# A helical minibinder against a Reelin domain-containing protein

The target was a Reelin domain-containing protein from *Pieris macdunnoughi*.

Target sequence: MISRLVVLFLLYWRHRTQPLSTIPYRFVASSAMYRPGMRITVSIEGVDTFKGFFIQARSVETNDWIGAWEKTPNTTVHPECSSVTHADPRDKSRATLVWRSPQHTHGRVYFTGTILKNYGTFWSNLIADAPQDPADLQIIG

Starting binder: MTQDELTDIMAGMEAFFMYMMEIIEEADRRRGSRRSRRRRERIRRLFMRAFRKMKREAVAEFKAEN

Predicted structure:
């Protein structure tokens, strides 16, 4: 059973996210479409530093967690929810993360999460920019 | 519990962990004795163990409901 303290912390934390228009980082993915067993690179970079991140991969079609992240000495992976975090809270100006798609499916993926400059300054509910799908252009129009 | 709720819990736990590590780093800057540093490292390890346990429990609760 999840502690009531954890739930209260989540509610407090969630209301303190910064306006998305103020984000000083680029959060990008090399593709929004995947073939079986494909690697996609997801990057965070900017002139400002950040101390951490929590990034998750989800299917556009089902909104389920999909795929797996490659672990590095600089990251911790959570395969249970297709997520990756920083290994330590040192200041970073760049993070490069590699996601592997499922072995037997193809589809569209989006990368969502939180980037933290520090505990009190973070941007949640981010979606990584990726090469634009022509169908997305029609949504704009 | 939903996928979005678990995602928010996991992200909040990482933010809280970062806050605790910042406190420990500040203490290391102010007090650098070997005894004090060893005690803080032990506390860091205990906190990391508890934090990983909490994350595993959150994921397990989600799976049991879904």
């Amino acid at each position: 059973m999840i502690s009531r303290l954890v739930v209260l912390f989540l509610l407090y934390w969630r209301h303190r996210t910064q306006p998305l228009s103020t984000i000083p980082y680029r959060f990008v993915a090399s593709s929004a479409m995947y073939r079986p067993g494909m690697r996609i690179t997801v990057s965070i970079e900017g002139v400002d530093t950040f101390k951490g991140f929590f990034i998750q991969a989800r299917s556009v079609e089902t909104n389920d967690w999909i795929g797996a992240w490659e672990k590095t000495p600089n990251t911790t992976v959570h395969p249970e929810c297709s997520s990756v975090t920083h290994a330590d809270p040192r200041d970073k100006s760049r993070a490069t993360l590699v996601w592997r798609s499922p072995q037997h499916t193809h589809g569209r993926v989006y990368f969502t999460g939180t980037i933290l400059k520090n505990y009190g300054t973070f941007w949640s509910n981010l979606i990584a920019d990726a090469p634009q799908d022509p169908a997305d252009l029609q949504i704009i129009g | 519990m939903t996928q979005d709720e678990l995602t928010d819990i996991m992200a909040g736990m990482e933010a809280f962990f970062m806050y605790m590590m910042e406190i420990i780093e500040e203490a290391d800057r102010r007090r650098g004795s070997r005894r004090s540093r060893r005690r803080r490292e032990r506390i860091r390890r205990l906190f990391m163990r508890a934090f990983r346990k909490m994350k595993r429990e959150a994921v397990a609760e989600f799976k049991a409901e879904n």

All structures and outcomes described here were predicted by computation, and none was verified by measurement.

## The first helix and the neighbouring second helix

Round 1 introduced p.Asp4Tyr/p.Thr7Ile near the start of the binder's first helix. The starting design, which served as the baseline, could not be placed reliably on the target, so its residues had no known partners. Computed binding went down. The variant also lacked a dependable placement, leaving no contacts to explain why these larger, more hydrophobic side chains fared worse.

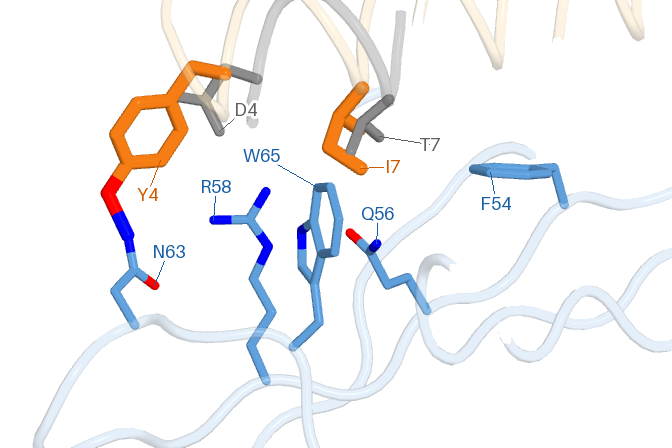
The p.Asp4Tyr/p.Thr7Ile substitutions, with old side chains in gray, new ones in orange, and target Phe54, Gln56, Arg58 and Trp65 in blue. Only one of the repeated predictions is pictured each time, with dashes for its possible hydrogen bonds; the text goes by what most predictions agree on, which may be fewer bonds.

In round 2, p.Met10Ala/p.Met18Glu shortened one methionine of the first helix and replaced another with an acid. The calculation disfavored the pair. Losing flexible nonpolar surface may have mattered, but the binding mode remained uncertain.

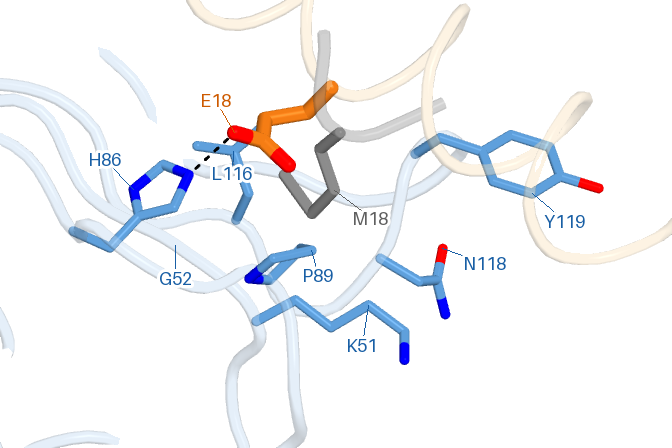
The p.Met18Glu substitution with target Lys51, His86, Pro89 and Leu116.

Round 3 put polar amides at two nonpolar positions of the same helix through p.Leu6Asn/p.Ala15Gln. This variant scored below the baseline, again with no trustworthy contacts to account for the result.

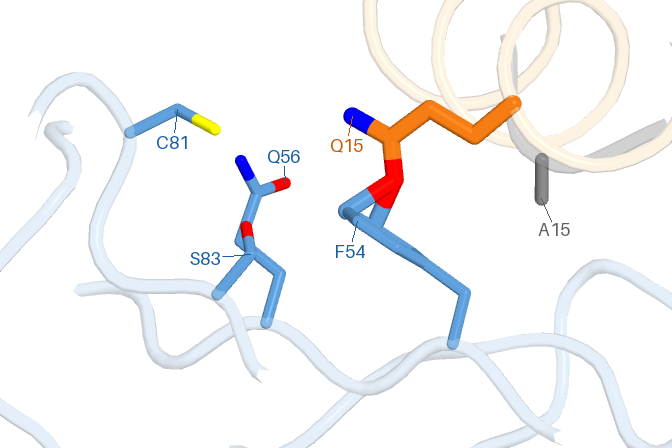
The p.Ala15Gln substitution with target Phe54, Gln56, Cys81 and Ser83, the old binder superimposed on the new pose.

Round 4 removed a charge from each helix with p.Glu14Asn/p.Lys55Ser. Computed binding was essentially unchanged, and the starting design stayed the baseline. In the variant, binder Asn14 formed a hydrogen bond to the backbone of target Phe53 and rested against target Thr85, while binder Ser55 had no persistent partner. A plausible hydrogen bond thus came with no predicted net gain.

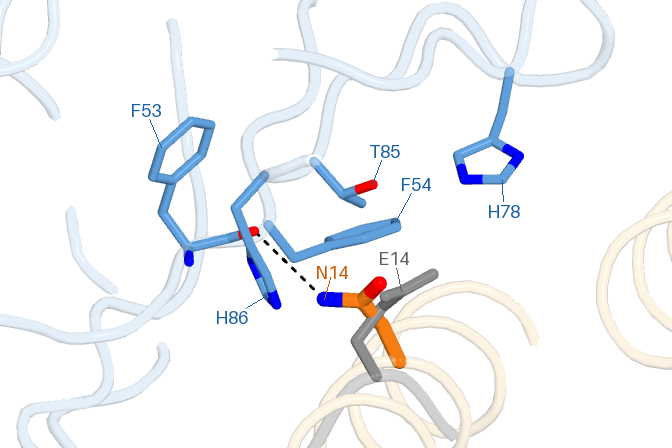
The p.Glu14Asn substitution with target Phe53, Phe54, His78, Thr85 and His86.

In round 5, p.Glu22Gln/p.Lys63Ala neutralized an acid late in the first helix and a base near the end of the second. The pair scored about level with the baseline and was not kept. The binder's position on the target was still unresolved.

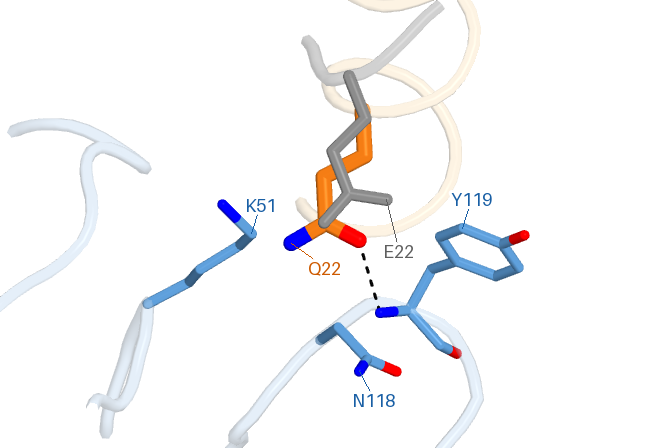
The p.Glu22Gln substitution with target Lys51, Asn118 and Tyr119.

Round 6 added an imidazole ring and a small hydroxyl side chain to the first helix through p.Leu6His/p.Gly12Ser. The calculation was largely indifferent to the change, and neither residue could be assigned a partner.

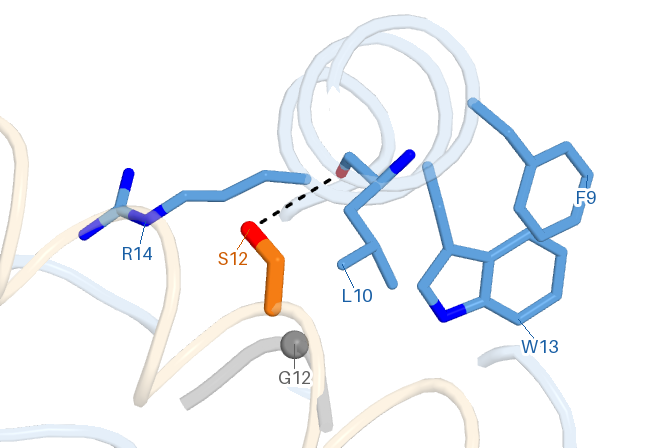
The p.Gly12Ser substitution with target Phe9, Leu10, Trp13 and Arg14.

Round 7, p.Gln3Ala/p.Glu61Gln, trimmed an amide at the start of the first helix and removed a charge from the second. It was expected neither to help nor to hurt. No clear binding mode emerged, and the starting sequence remained the baseline.

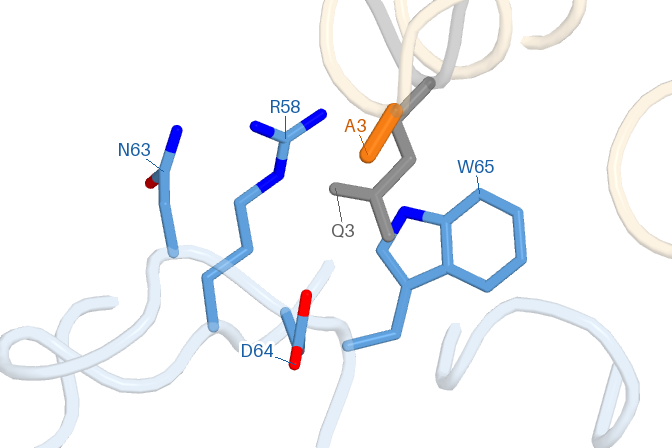
The p.Gln3Ala substitution with target Arg58, Asn63, Asp64 and Trp65.

## The middle of the first helix

Round 8 altered two positions about one helical turn apart, neither with known partners in the baseline. The p.Ala15Phe/p.Met18Leu pair replaced a methyl group with an aromatic side chain and a flexible thioether with a branched hydrocarbon. Computed binding went up sharply, and the variant became the baseline.

The binder now had a defined place on the target. Its Phe15 nestled among target Trp13, Gly52, Phe53, Phe54, His86, Thr114 and Leu116, while its Leu18 lay against target Lys51, His86 and Pro89. The ring probably filled a largely hydrophobic site that alanine was too small to occupy and that the glutamine of round 3 would have suited poorly. Leucine may have extended this nonpolar contact, but the two contributions could not be separated.

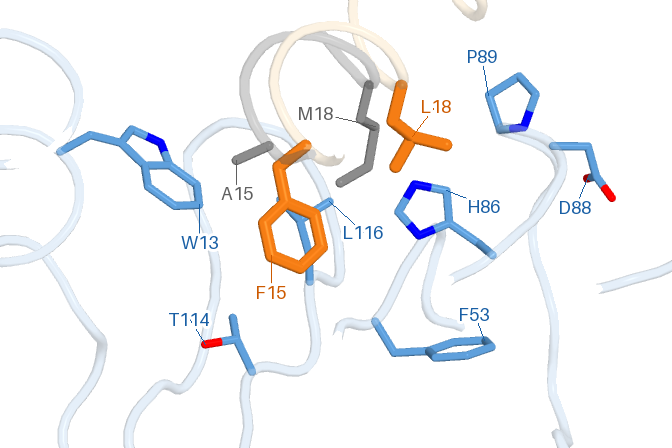
The p.Ala15Phe/p.Met18Leu substitutions with target Trp13, Phe53, His86, Pro89, Thr114 and Leu116.

## Around target Pro89 and Ile2

Round 9 made p.Met21Pro/p.Glu61Tyr. Binder Met21, in the first helix, had rested on target Pro89, and binder Glu61, in the second, had only grazed target Ile2. The variant scored far below the baseline.

Binder Tyr61 made fuller contact with target Ile2, but binder Pro21 had no lasting partner and the whole binder shifted. Its Gln3 left target Trp65 for Arg58 and the backbone of Asn63, and its Glu5 met target Leu10. Binder Thr7 lost its packing against target Gln56, and binder Asp8 lost its salt bridge to target Arg14. Proline cannot donate the backbone hydrogen bond that a helix needs, so distortion of the first helix was a likely cause, although the tyrosine could also have contributed.

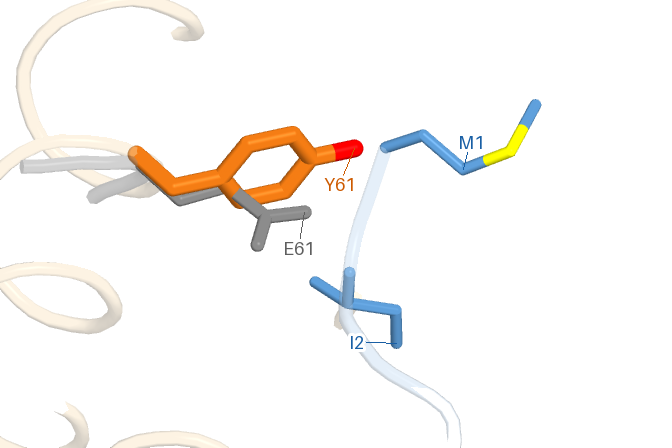
The p.Glu61Tyr substitution with target Met1 and Ile2, the old binder superimposed on the new pose.

Round 10 replaced two methionines of the first helix through p.Met13Ile/p.Met21Glu. Binder Met13 had brushed target Leu10, and binder Met21 had lain against target Pro89. The calculation favored the pair, and both substitutions were carried forward.

Binder Glu21 kept the contact with target Pro89, binder Ile13 had no steady partner, and binder Glu14 lost a backbone hydrogen bond to target His86. These contacts did not explain the gain. They did suggest that position 21 could carry a charge, perhaps because the methylene groups of glutamate can still lie against a proline ring.

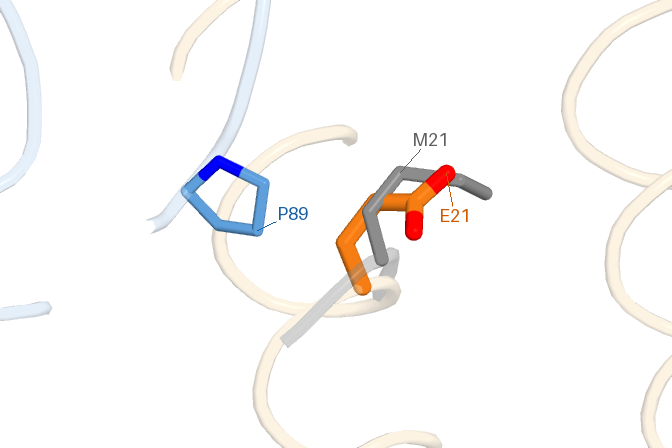
The p.Met21Glu substitution beside target Pro89.

## Around target Phe54 and His78

In round 11, p.Met10Gln/p.Tyr19His changed two contacts along the first helix. Binder Met10 had leaned on target Phe54 and His78, and binder Tyr19 on target Tyr119. Computed binding fell steeply, and the pair was discarded. The variant could no longer be positioned with confidence. An amide may have been a poor replacement for a thioether against two aromatic rings, though this round could not assign the loss to either substitution.

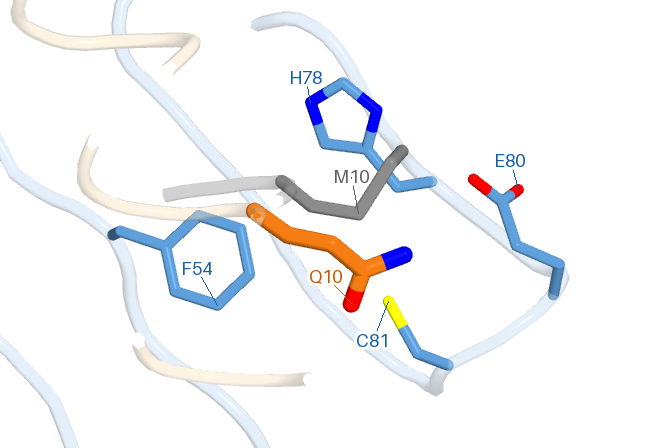
The p.Met10Gln substitution with target Phe54, His78, Glu80 and Cys81.

Round 12 shortened a side chain on each helix with p.Glu14Ala/p.Phe62Val. Binder Glu14 had lain across target Phe54 and Thr85 and formed a hydrogen bond to target His78, while binder Phe62 had met target Trp65. The change was expected to hurt considerably.

Binder Ala14 only skimmed target Phe54, Thr85 and His86, whereas binder Val62 still reached target Trp65. Target His78 lost the hydrogen bond and exchanged binder Met10 for binder Phe51 as a neighbour. New contacts from binder Gln3 to target Arg58 and from binder Glu22 to target Pro89 evidently did not compensate. The loss of glutamate's reach and hydrogen bond offered one explanation, and the smaller surface of valine another.

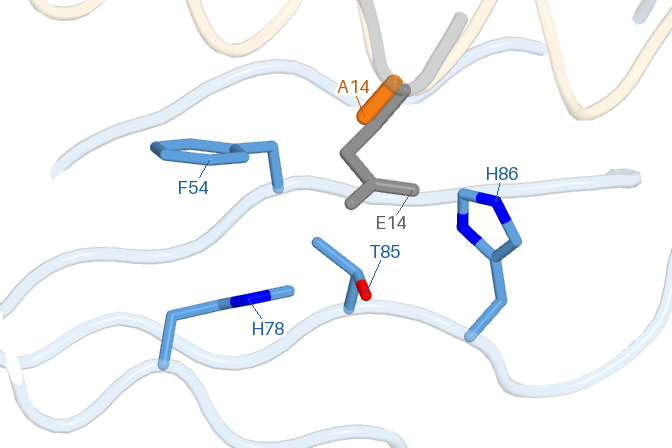
The p.Glu14Ala substitution with target Phe54, His78, Thr85 and His86.

## The loop bearing target Trp65

Round 13 introduced p.Gln3Arg/p.Phe62Tyr near the two ends of the binder chain. Both old residues had touched target Trp65, and binder Gln3 had also formed a hydrogen bond to target Asp64. Computed binding hardly moved, so the baseline was retained.

Both new residues stayed against target Trp65. Binder Arg3 formed a salt bridge with target Asp64 and a hydrogen bond to the backbone of target Asn63, but it also came close to the positive charge of target Arg58. Repulsion may have offset the attraction, while tyrosine probably preserved what the phenylalanine ring had supplied.

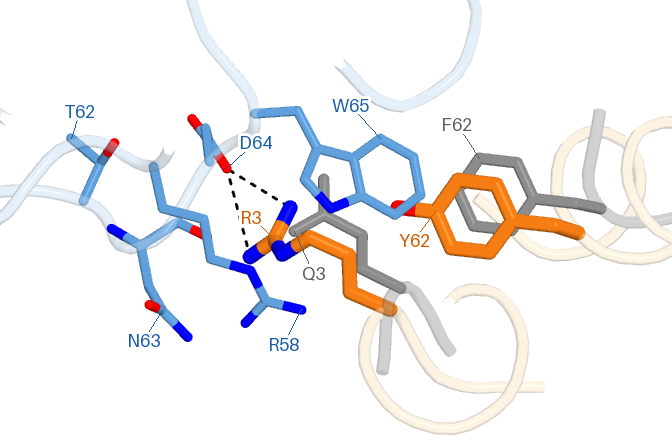
The p.Gln3Arg/p.Phe62Tyr substitutions with target Arg58, Asn63, Asp64 and Trp65.

## Around target Lys51 and Tyr119

Round 14 made p.Tyr19His/p.Glu22Asp in the first helix. Binder Tyr19 had contacted target Tyr119, and binder Glu22 had lain along target Lys51 in a salt bridge. The variant scored above the baseline and replaced it.

Binder His19 remained against target Tyr119, and binder Asp22 kept the salt bridge while also touching target Pro89. Elsewhere, binder Phe16 gained contact with target Tyr119, and binder Glu14 recovered its backbone hydrogen bond to target His86. The smaller side chains may have let the helix settle more closely. Since histidine was accommodated here, p.Met10Gln became the likelier cause of the loss in round 11.

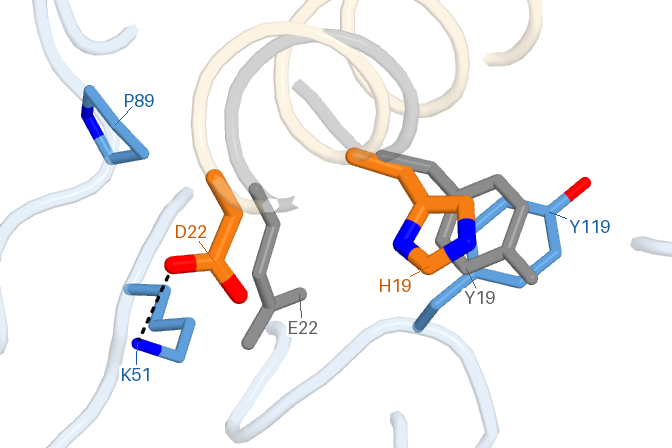
The p.Tyr19His/p.Glu22Asp substitutions with target Lys51, Pro89 and Tyr119.

## The target's strands and the binder's second helix

In round 15, p.Met10Gln/p.Glu14Thr altered two binder residues that had both contacted target Phe54 and His78. Binder Glu14 had also engaged target Thr85 and His86. The calculation strongly disfavored the pair, and it was not kept.

No reliable placement remained, as in the earlier variant carrying binder Gln10. Threonine may have added to the cost, since it is shorter than glutamate and its branching near the backbone suits helices less well.

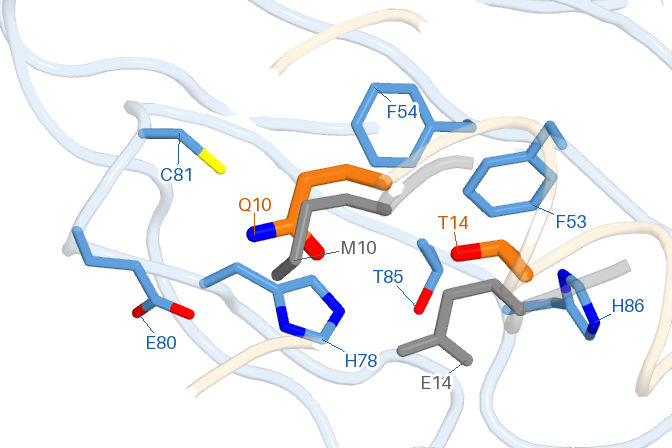
The p.Met10Gln/p.Glu14Thr substitutions with target Phe53, Phe54, His78, Thr85 and His86.

Round 16 placed two positive charges near the end of the second helix through p.Glu61Arg/p.Phe62Lys. Binder Glu61 had made glancing contact with target Met1 and Ile2, and binder Phe62 had rested on target Trp65. Computed binding went far down, leaving the baseline in place.

The binding mode became too uncertain to identify new contacts. Removing the aromatic partner of target Trp65 was a plausible cause, consistent with the valine and tyrosine variants, but the charge reversal at binder position 61 could not be excluded.

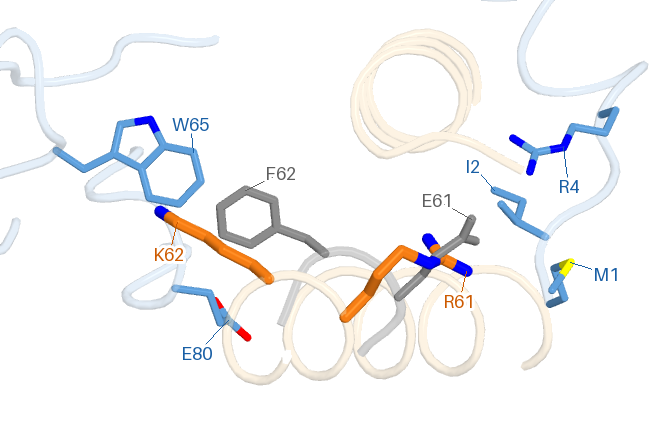
The p.Glu61Arg/p.Phe62Lys substitutions with target Met1, Ile2, Arg4, Trp65 and Glu80, the variant superimposed on the earlier design's pose.

## The interface as a whole

The best design came from round 14 and carried p.Met13Ile/p.Ala15Phe/p.Met18Leu/p.Tyr19His/p.Met21Glu/p.Glu22Asp. Its computed binding was far above that of the starting design, and its interface was predicted with confidence.

Final binder: MTQDELTDIMAGIEFFFLHMEDIIEEADRRRGSRRSRRRRERIRRLFMRAFRKMKREAVAEFKAEN

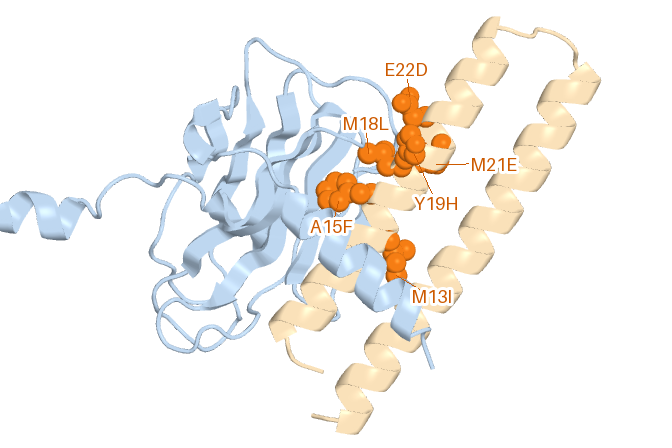
The final complex, with the target in pale blue, the binder in pale orange, and side chains that differ from the start as orange spheres.

The predictions favored an interface carried mainly by the first helix. At its centre, they preferred an aromatic ring at binder position 15, among target Trp13, Phe53, Phe54 and Leu116, together with leucine at binder position 18. Beside target Phe54 and His78, they favored keeping binder Met10 and a polar residue such as glutamate at position 14. Asparagine there was tolerated, but was tried only in the starting design.

Toward the edges, the favored design paired binder His19 with target Tyr119, binder Glu21 with target Pro89, and an aromatic residue at binder position 62 with target Trp65. Binder Asp4, Asp8 and Asp22 formed modelled salt bridges with target Arg58, Arg14 and Lys51, respectively, and binder Thr7 formed a hydrogen bond to target Gln56.

The calculation disfavored binders with proline at position 21, alanine or glutamine at 10, alanine or threonine at 14, and valine or lysine at 62. Because every round changed two residues, each single-position preference remained an inference.